# Side-chain swaps in a nanobody against a CENP-V/GFA domain protein

How can a binder cover exposed aromatic side chains without stranding the charges and backbone groups between them? Nonpolar surfaces gain from leaving water, whereas polar groups need new partners when they do. This site on a CENP-V/GFA domain-containing protein from Rhodobacterales presents both.

Target sequence: MSDMIQGRCHCGMVTFEVSRPEFAVRCNCSICRRYAATWAHCPPNEGRILTGEDHVTSYSWGDHLIDFHACKTCGCVTHWGPGSAADQDRFAVNLNMADPAALHGLRIRRFDGAESWEFLD

Starting nanobody: ELQLVESGGGLVQAGGSLTVSCAASGFTFSNPPSGWSRQAPGKERELVAGIFSDGRTLYADTVKGRFTISRDNAKNTLYLQMNSLKPEDTAMYYCARMLHDGLFWEFAAYWGQGTQVTVSG

Every structure and effect described here was predicted by computer, and nothing was measured in a lab. Residues are numbered sequentially along each chain, without an antibody numbering scheme. Each round made swaps in the template, meaning the best binder so far, and was judged against it.

## Round 1: F104P

F104P, in the binder's CDR3 loop, was predicted to be deleterious. Phenylalanine had rested against target F23, H41, F111 and F119, and proline reached only the last two. Binder W105 also lost its hydrogen bond to the backbone of target W117, suggesting that proline disturbed the neighbouring loop. The template kept F104.

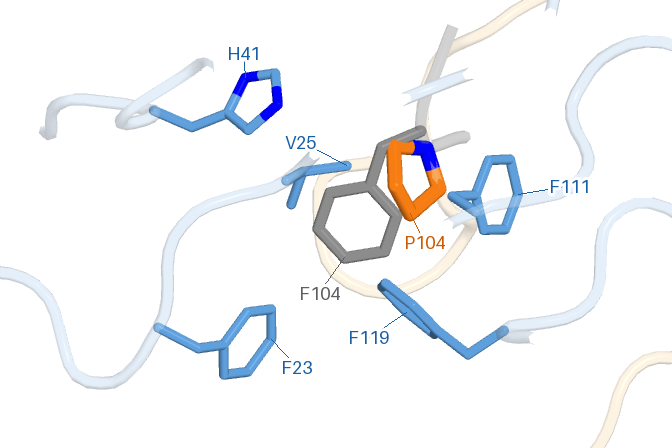
F104P beside target F23, H41, F111 and F119, with the old side chain gray, the new one orange and target residues blue. In every panel, a dashed line is a polar contact in that particular model; some don't hold up in repeat predictions, and the text doesn't count them.

## Round 2: F52P, L58F, L103F and F107G

Combining F52P and L58F in CDR2 with L103F and F107G in CDR3 was predicted to destabilize the complex greatly. Binder F52 and L58 had flanked target W117, while binder L103 and F107 had both met target W80. The variant could not be placed reliably, so no single swap could be blamed. All were discarded.

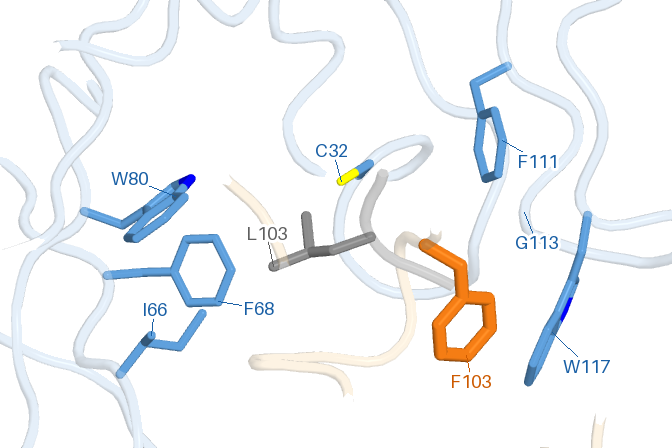
L103F with target C32, I66, F68, W80 and F111.

## Round 3: H100F

The CDR3 swap H100F was predicted to be beneficial. Histidine had touched target W61 and I66, and phenylalanine kept both while adding target I31 and F68. These residues form a hydrophobic pocket, which probably suited a ring with no polar nitrogens to pull out of water. F100 entered the template.

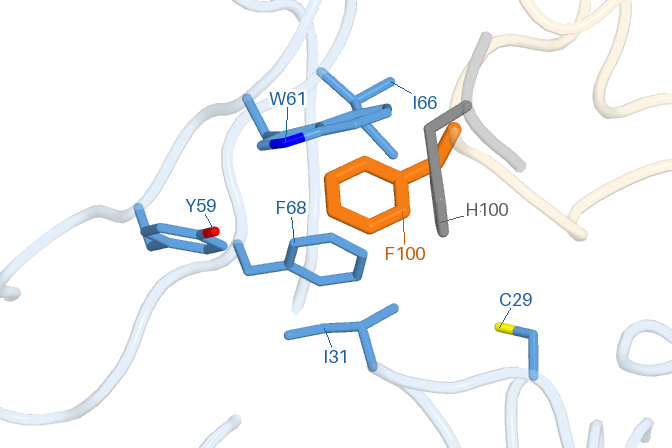
H100F among target I31, W61, I66 and F68.

## Round 4: D101E

Lengthening a CDR3 acid with D101E was predicted to destabilize the complex. The side chain moved from target W61 to C29. Binder P33 and F100 gained contacts, but binder W105 left target F111, binder F107 left target W80, and binder A109 lost its backbone hydrogen bond to target R90. The losses may have outweighed the gains, and D101 stayed.

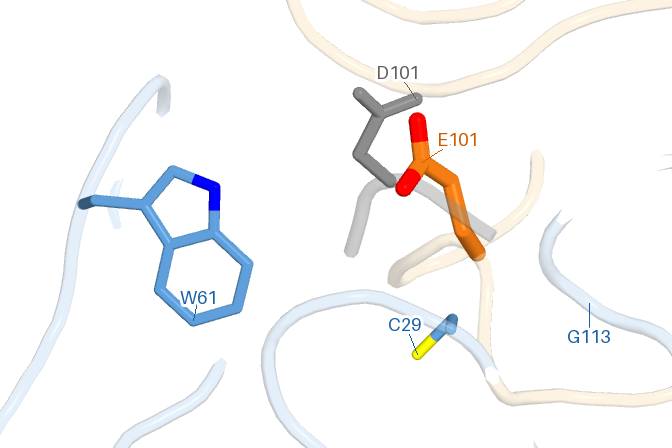
D101E near target C29, W61 and G113.

## Round 5: D101F

An aromatic swap at the same position, D101F, was predicted to be strongly deleterious and was dropped. Aspartate had lain against target W61. The variant had no dependable binding geometry, so its contacts could not explain the result.

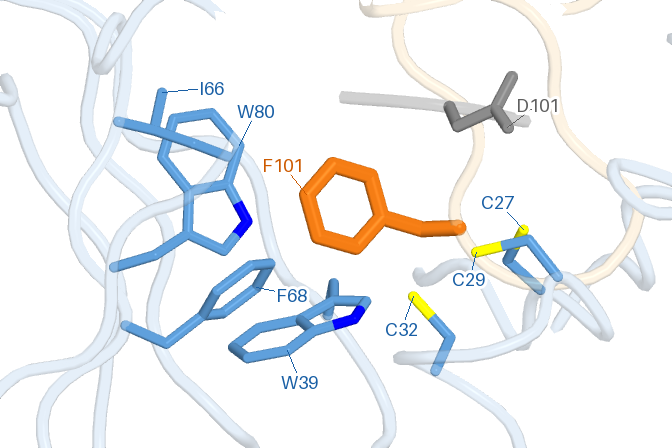
D101F, laid onto the earlier design's pose, with target C27, C29, C32 and W80.

## Round 6: F29L, S34M, F100K and W105Y

F29L and S34M in CDR1, with F100K and W105Y in CDR3, were predicted to destabilize the complex severely. Binder F29 had contacted target W61, G62 and D63, and binder W105 had met target F111. No trustworthy arrangement emerged for the variant. Putting a charged lysine into the pocket held by binder F100 was a plausible cost, though it was not tested alone. The template was unchanged.

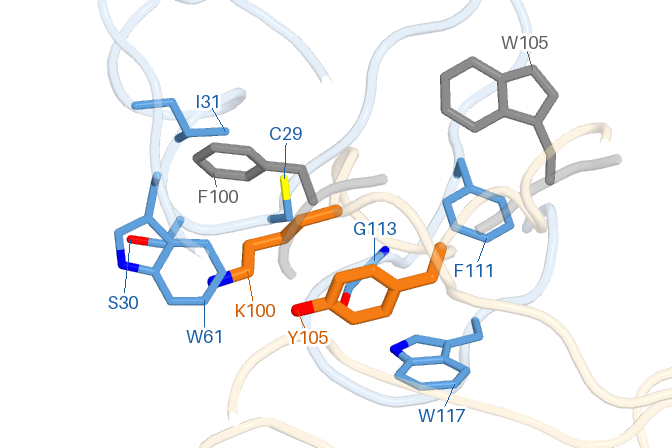
F100K and W105Y, laid onto the earlier design's pose, with target I31, W61, F111 and W117.

## Round 7: F29W, M98E, L99W and F100L

The set of F29W in CDR1 and M98E, L99W and F100L in CDR3 was predicted to be highly deleterious. Binder M98 had touched target W117, and binder L99 had nestled against target L65, I66 and W80. Altering charge and shape along this nonpolar stretch may have spoiled its fit, but the new placement was too uncertain to tell. None of the swaps was kept.

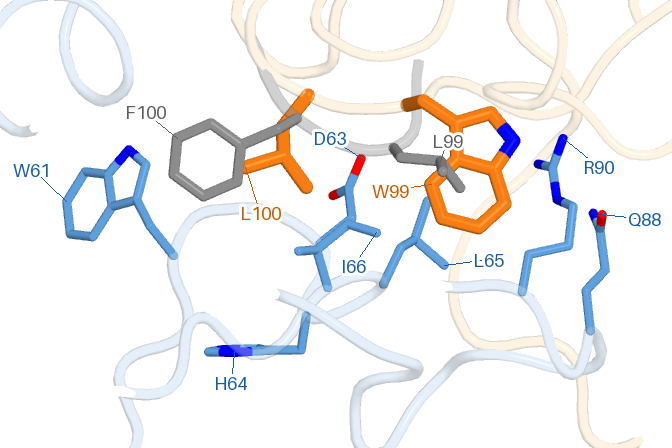
F100L and L99W with target W61, L65, I66, Q88 and R90.

## Round 8: F29S, F52H, L103E and F104P

Together, F29S in CDR1, F52H in CDR2, and L103E and F104P in CDR3 were predicted to stabilize the complex, and all joined the template. Binder H52 preserved the old ring's contacts with target A114, E115 and W117 and added hydrogen bonds to the backbone of target G113 and E115. Binder E103 traded leucine's contact with target W80 for a salt bridge to target R90.

Binder S29 had no lasting contact. Binder P104 touched target F111 and F119, whereas phenylalanine in this template had reached only F111. Proline had been unfavorable in round 1, so either its new surroundings suited it or the other swaps offset its cost. The new polar pairings could explain the gain, but neither was isolated.

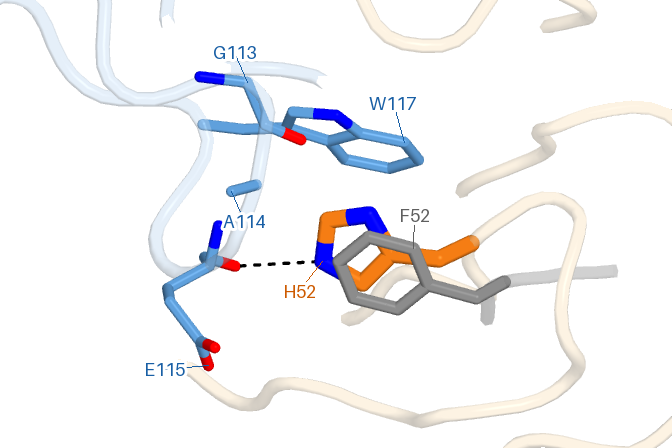
F52H beside target G113, A114, E115 and W117.

## Round 9: D101E

On the updated template, D101E was predicted to be beneficial and was carried forward. Aspartate had touched target C29 and made a backbone hydrogen bond to target W117. Glutamate lay along target C29, G113 and W117. Binder M98 gained target F111 and binder P104 gained target V25, although binder H52 lost its bond to target G113.

This reversed the result of round 4. The intervening swaps had probably repositioned the loop so that the extra methylene became useful.

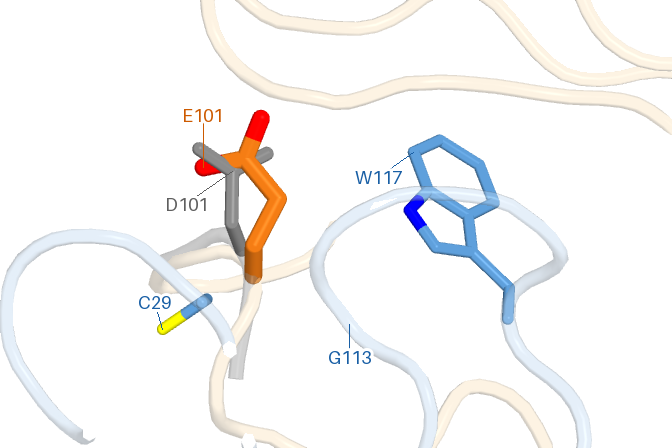
D101E with target C29, G113 and W117.

## Round 10: P104A

P104A in CDR3 was predicted to have a deleterious effect. Proline had fitted against target V25, H41, F111 and F119, and alanine retained only the two phenylalanines. New CDR1 contacts with target G62 and D63 apparently did not make up for the poorer fit, so P104 remained.

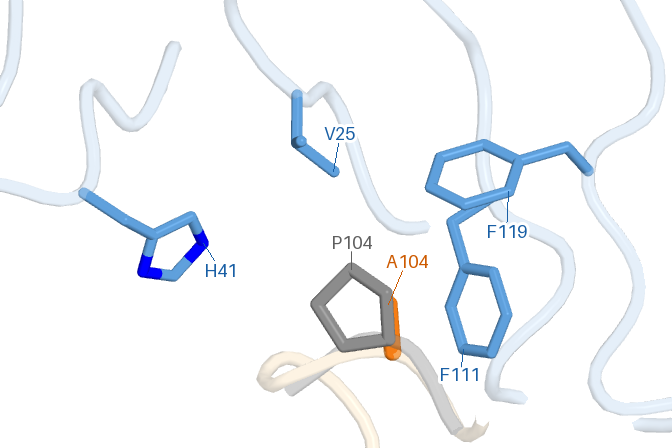
P104A among target V25, H41, F111 and F119.

## Round 11: E101Y, E103D, P104Y and A109R

A large destabilization was predicted for the CDR3 swaps E101Y, E103D, P104Y and A109R. The shorter binder D103 hydrogen-bonded to target H41 in place of the salt bridge to target R90. Binder Y101 kept only target C29, binder Y104 kept only target F111, and binder R109 merely grazed target Q88 and R90. The added bulk seemed to fit poorly, though the causes could not be separated. The set was discarded.

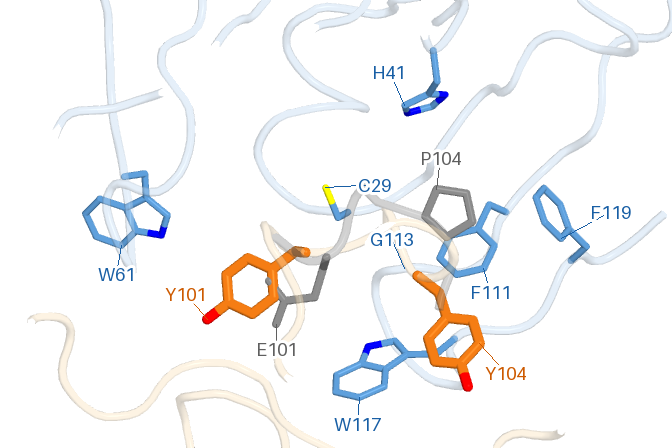
P104Y and E101Y with target C29, H41, F111, W117 and F119.

## Round 12: P104N

P104N was predicted to be strongly deleterious. Of proline's partners, asparagine retained only target F119, and further along CDR3, binder M98, L99 and F100 also lost contacts. A polar amide probably suited this largely nonpolar patch less than alanine had, and both lacked proline's restraint on the backbone. The template kept proline.

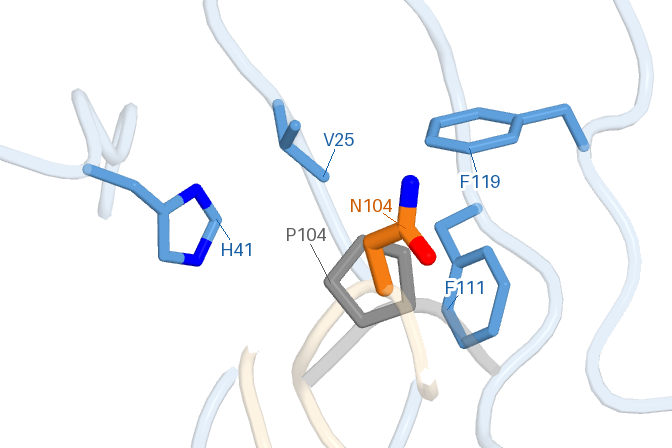
P104N beside target V25, H41, F111 and F119.

## Round 13: W105L

The CDR3 swap W105L was predicted to destabilize the complex. Tryptophan had leaned on target W117, whereas leucine only brushed target F111. Binder M98, L99 and E101 lost contacts too, suggesting that the broad indole helped support the loop. W105 was retained.

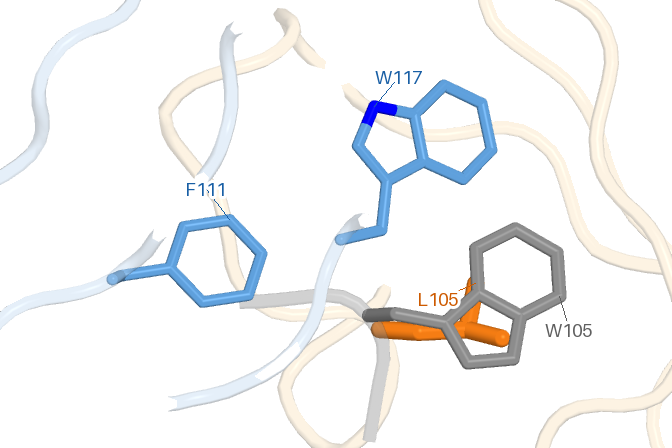
W105L with target F111 and W117.

## Round 14: L58N, G102S, E103L and P104G

L58N in CDR2, with G102S, E103L and P104G in CDR3, was predicted to be severely deleterious. Binder N58 and S102 formed hydrogen bonds to the target's E115 backbone and W117, respectively. Binder L103 reached target C32, I66, F68 and W80, but the salt bridge was gone, and binder G104 scarcely met the target. Lost charge pairing and a looser loop may have outweighed the new contacts. The template stood.

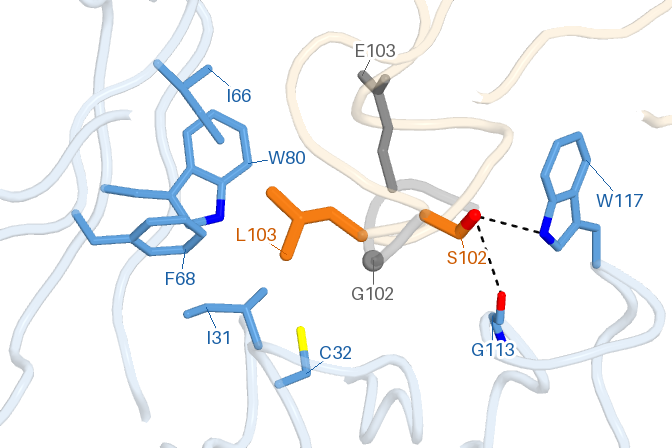
E103L and G102S with target C32, I66, F68, W80, G113 and W117.

## Round 15: G50L, F100Y, E103A and Y110L

G50L in CDR2, with F100Y, E103A and Y110L in CDR3, was predicted to destabilize the complex greatly. Binder L50 settled against target S116 and W117, and binder Y100 kept the pocket contacts while hydrogen-bonding to target W80. However, E103A removed the salt bridge to target R90, and binder positions 110 and 2 both lost hydrogen bonds to target D87. These polar losses offered a likely explanation, and no swap was adopted.

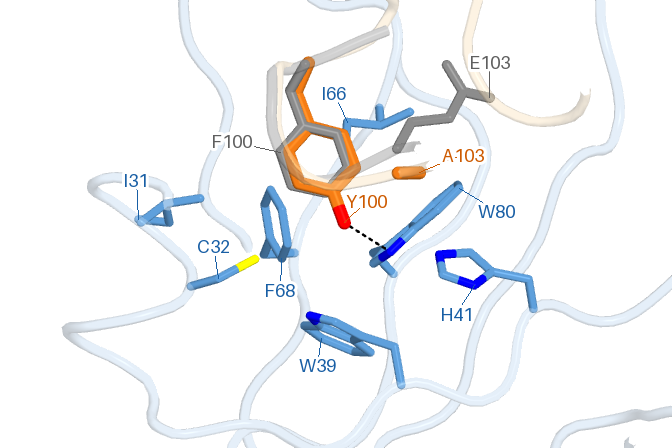
F100Y and E103A with target I31, H41, I66, F68 and W80.

## The resulting design

The best design was the template from round 9, carrying F29S, F52H, H100F, D101E, L103E and F104P. Together, these swaps were predicted to be strongly beneficial relative to the start, and the interface was modelled with confidence.

Final nanobody: ELQLVESGGGLVQAGGSLTVSCAASGFTSSNPPSGWSRQAPGKERELVAGIHSDGRTLYADTVKGRFTISRDNAKNTLYLQMNSLKPEDTAMYYCARMLFEGEPWEFAAYWGQGTQVTVSG

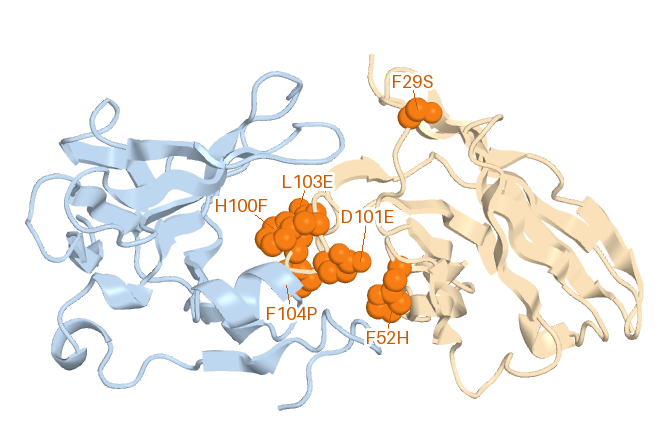
The whole final complex, with the target pale blue, the binder pale orange and side chains that differ from the start as orange spheres.

## What this target wants from a binder

The predictions favor an interface carried mainly by CDR3. Phenylalanine at binder position 100 fills the pocket around target I31, W61, I66 and F68, with binder L99 alongside. Compact, rigid proline at binder position 104 suits target V25, H41, F111 and F119, and glutamate at binder position 101 spans target C29, G113 and W117. Both were unfavorable on earlier templates, so they need to be judged with their neighbours. Tryptophan is preferred over leucine at binder position 105, where it joins binder H52, L58 and M98 around target W117.

The favored design also supplies polar partners: binder E103 for target R90, binder H52 and R56 for the target backbone at E115 and A114, and binder Y110 and the L2 backbone for target D87. Their individual worth is less certain, since none was swapped alone.

The predictions argue against alanine or asparagine at binder position 104, phenylalanine at 101 and, more tentatively, a charge at 100 or loss of the glutamate at 103. Extra contacts elsewhere did not rescue variants that gave up the salt bridge or the fit at 104.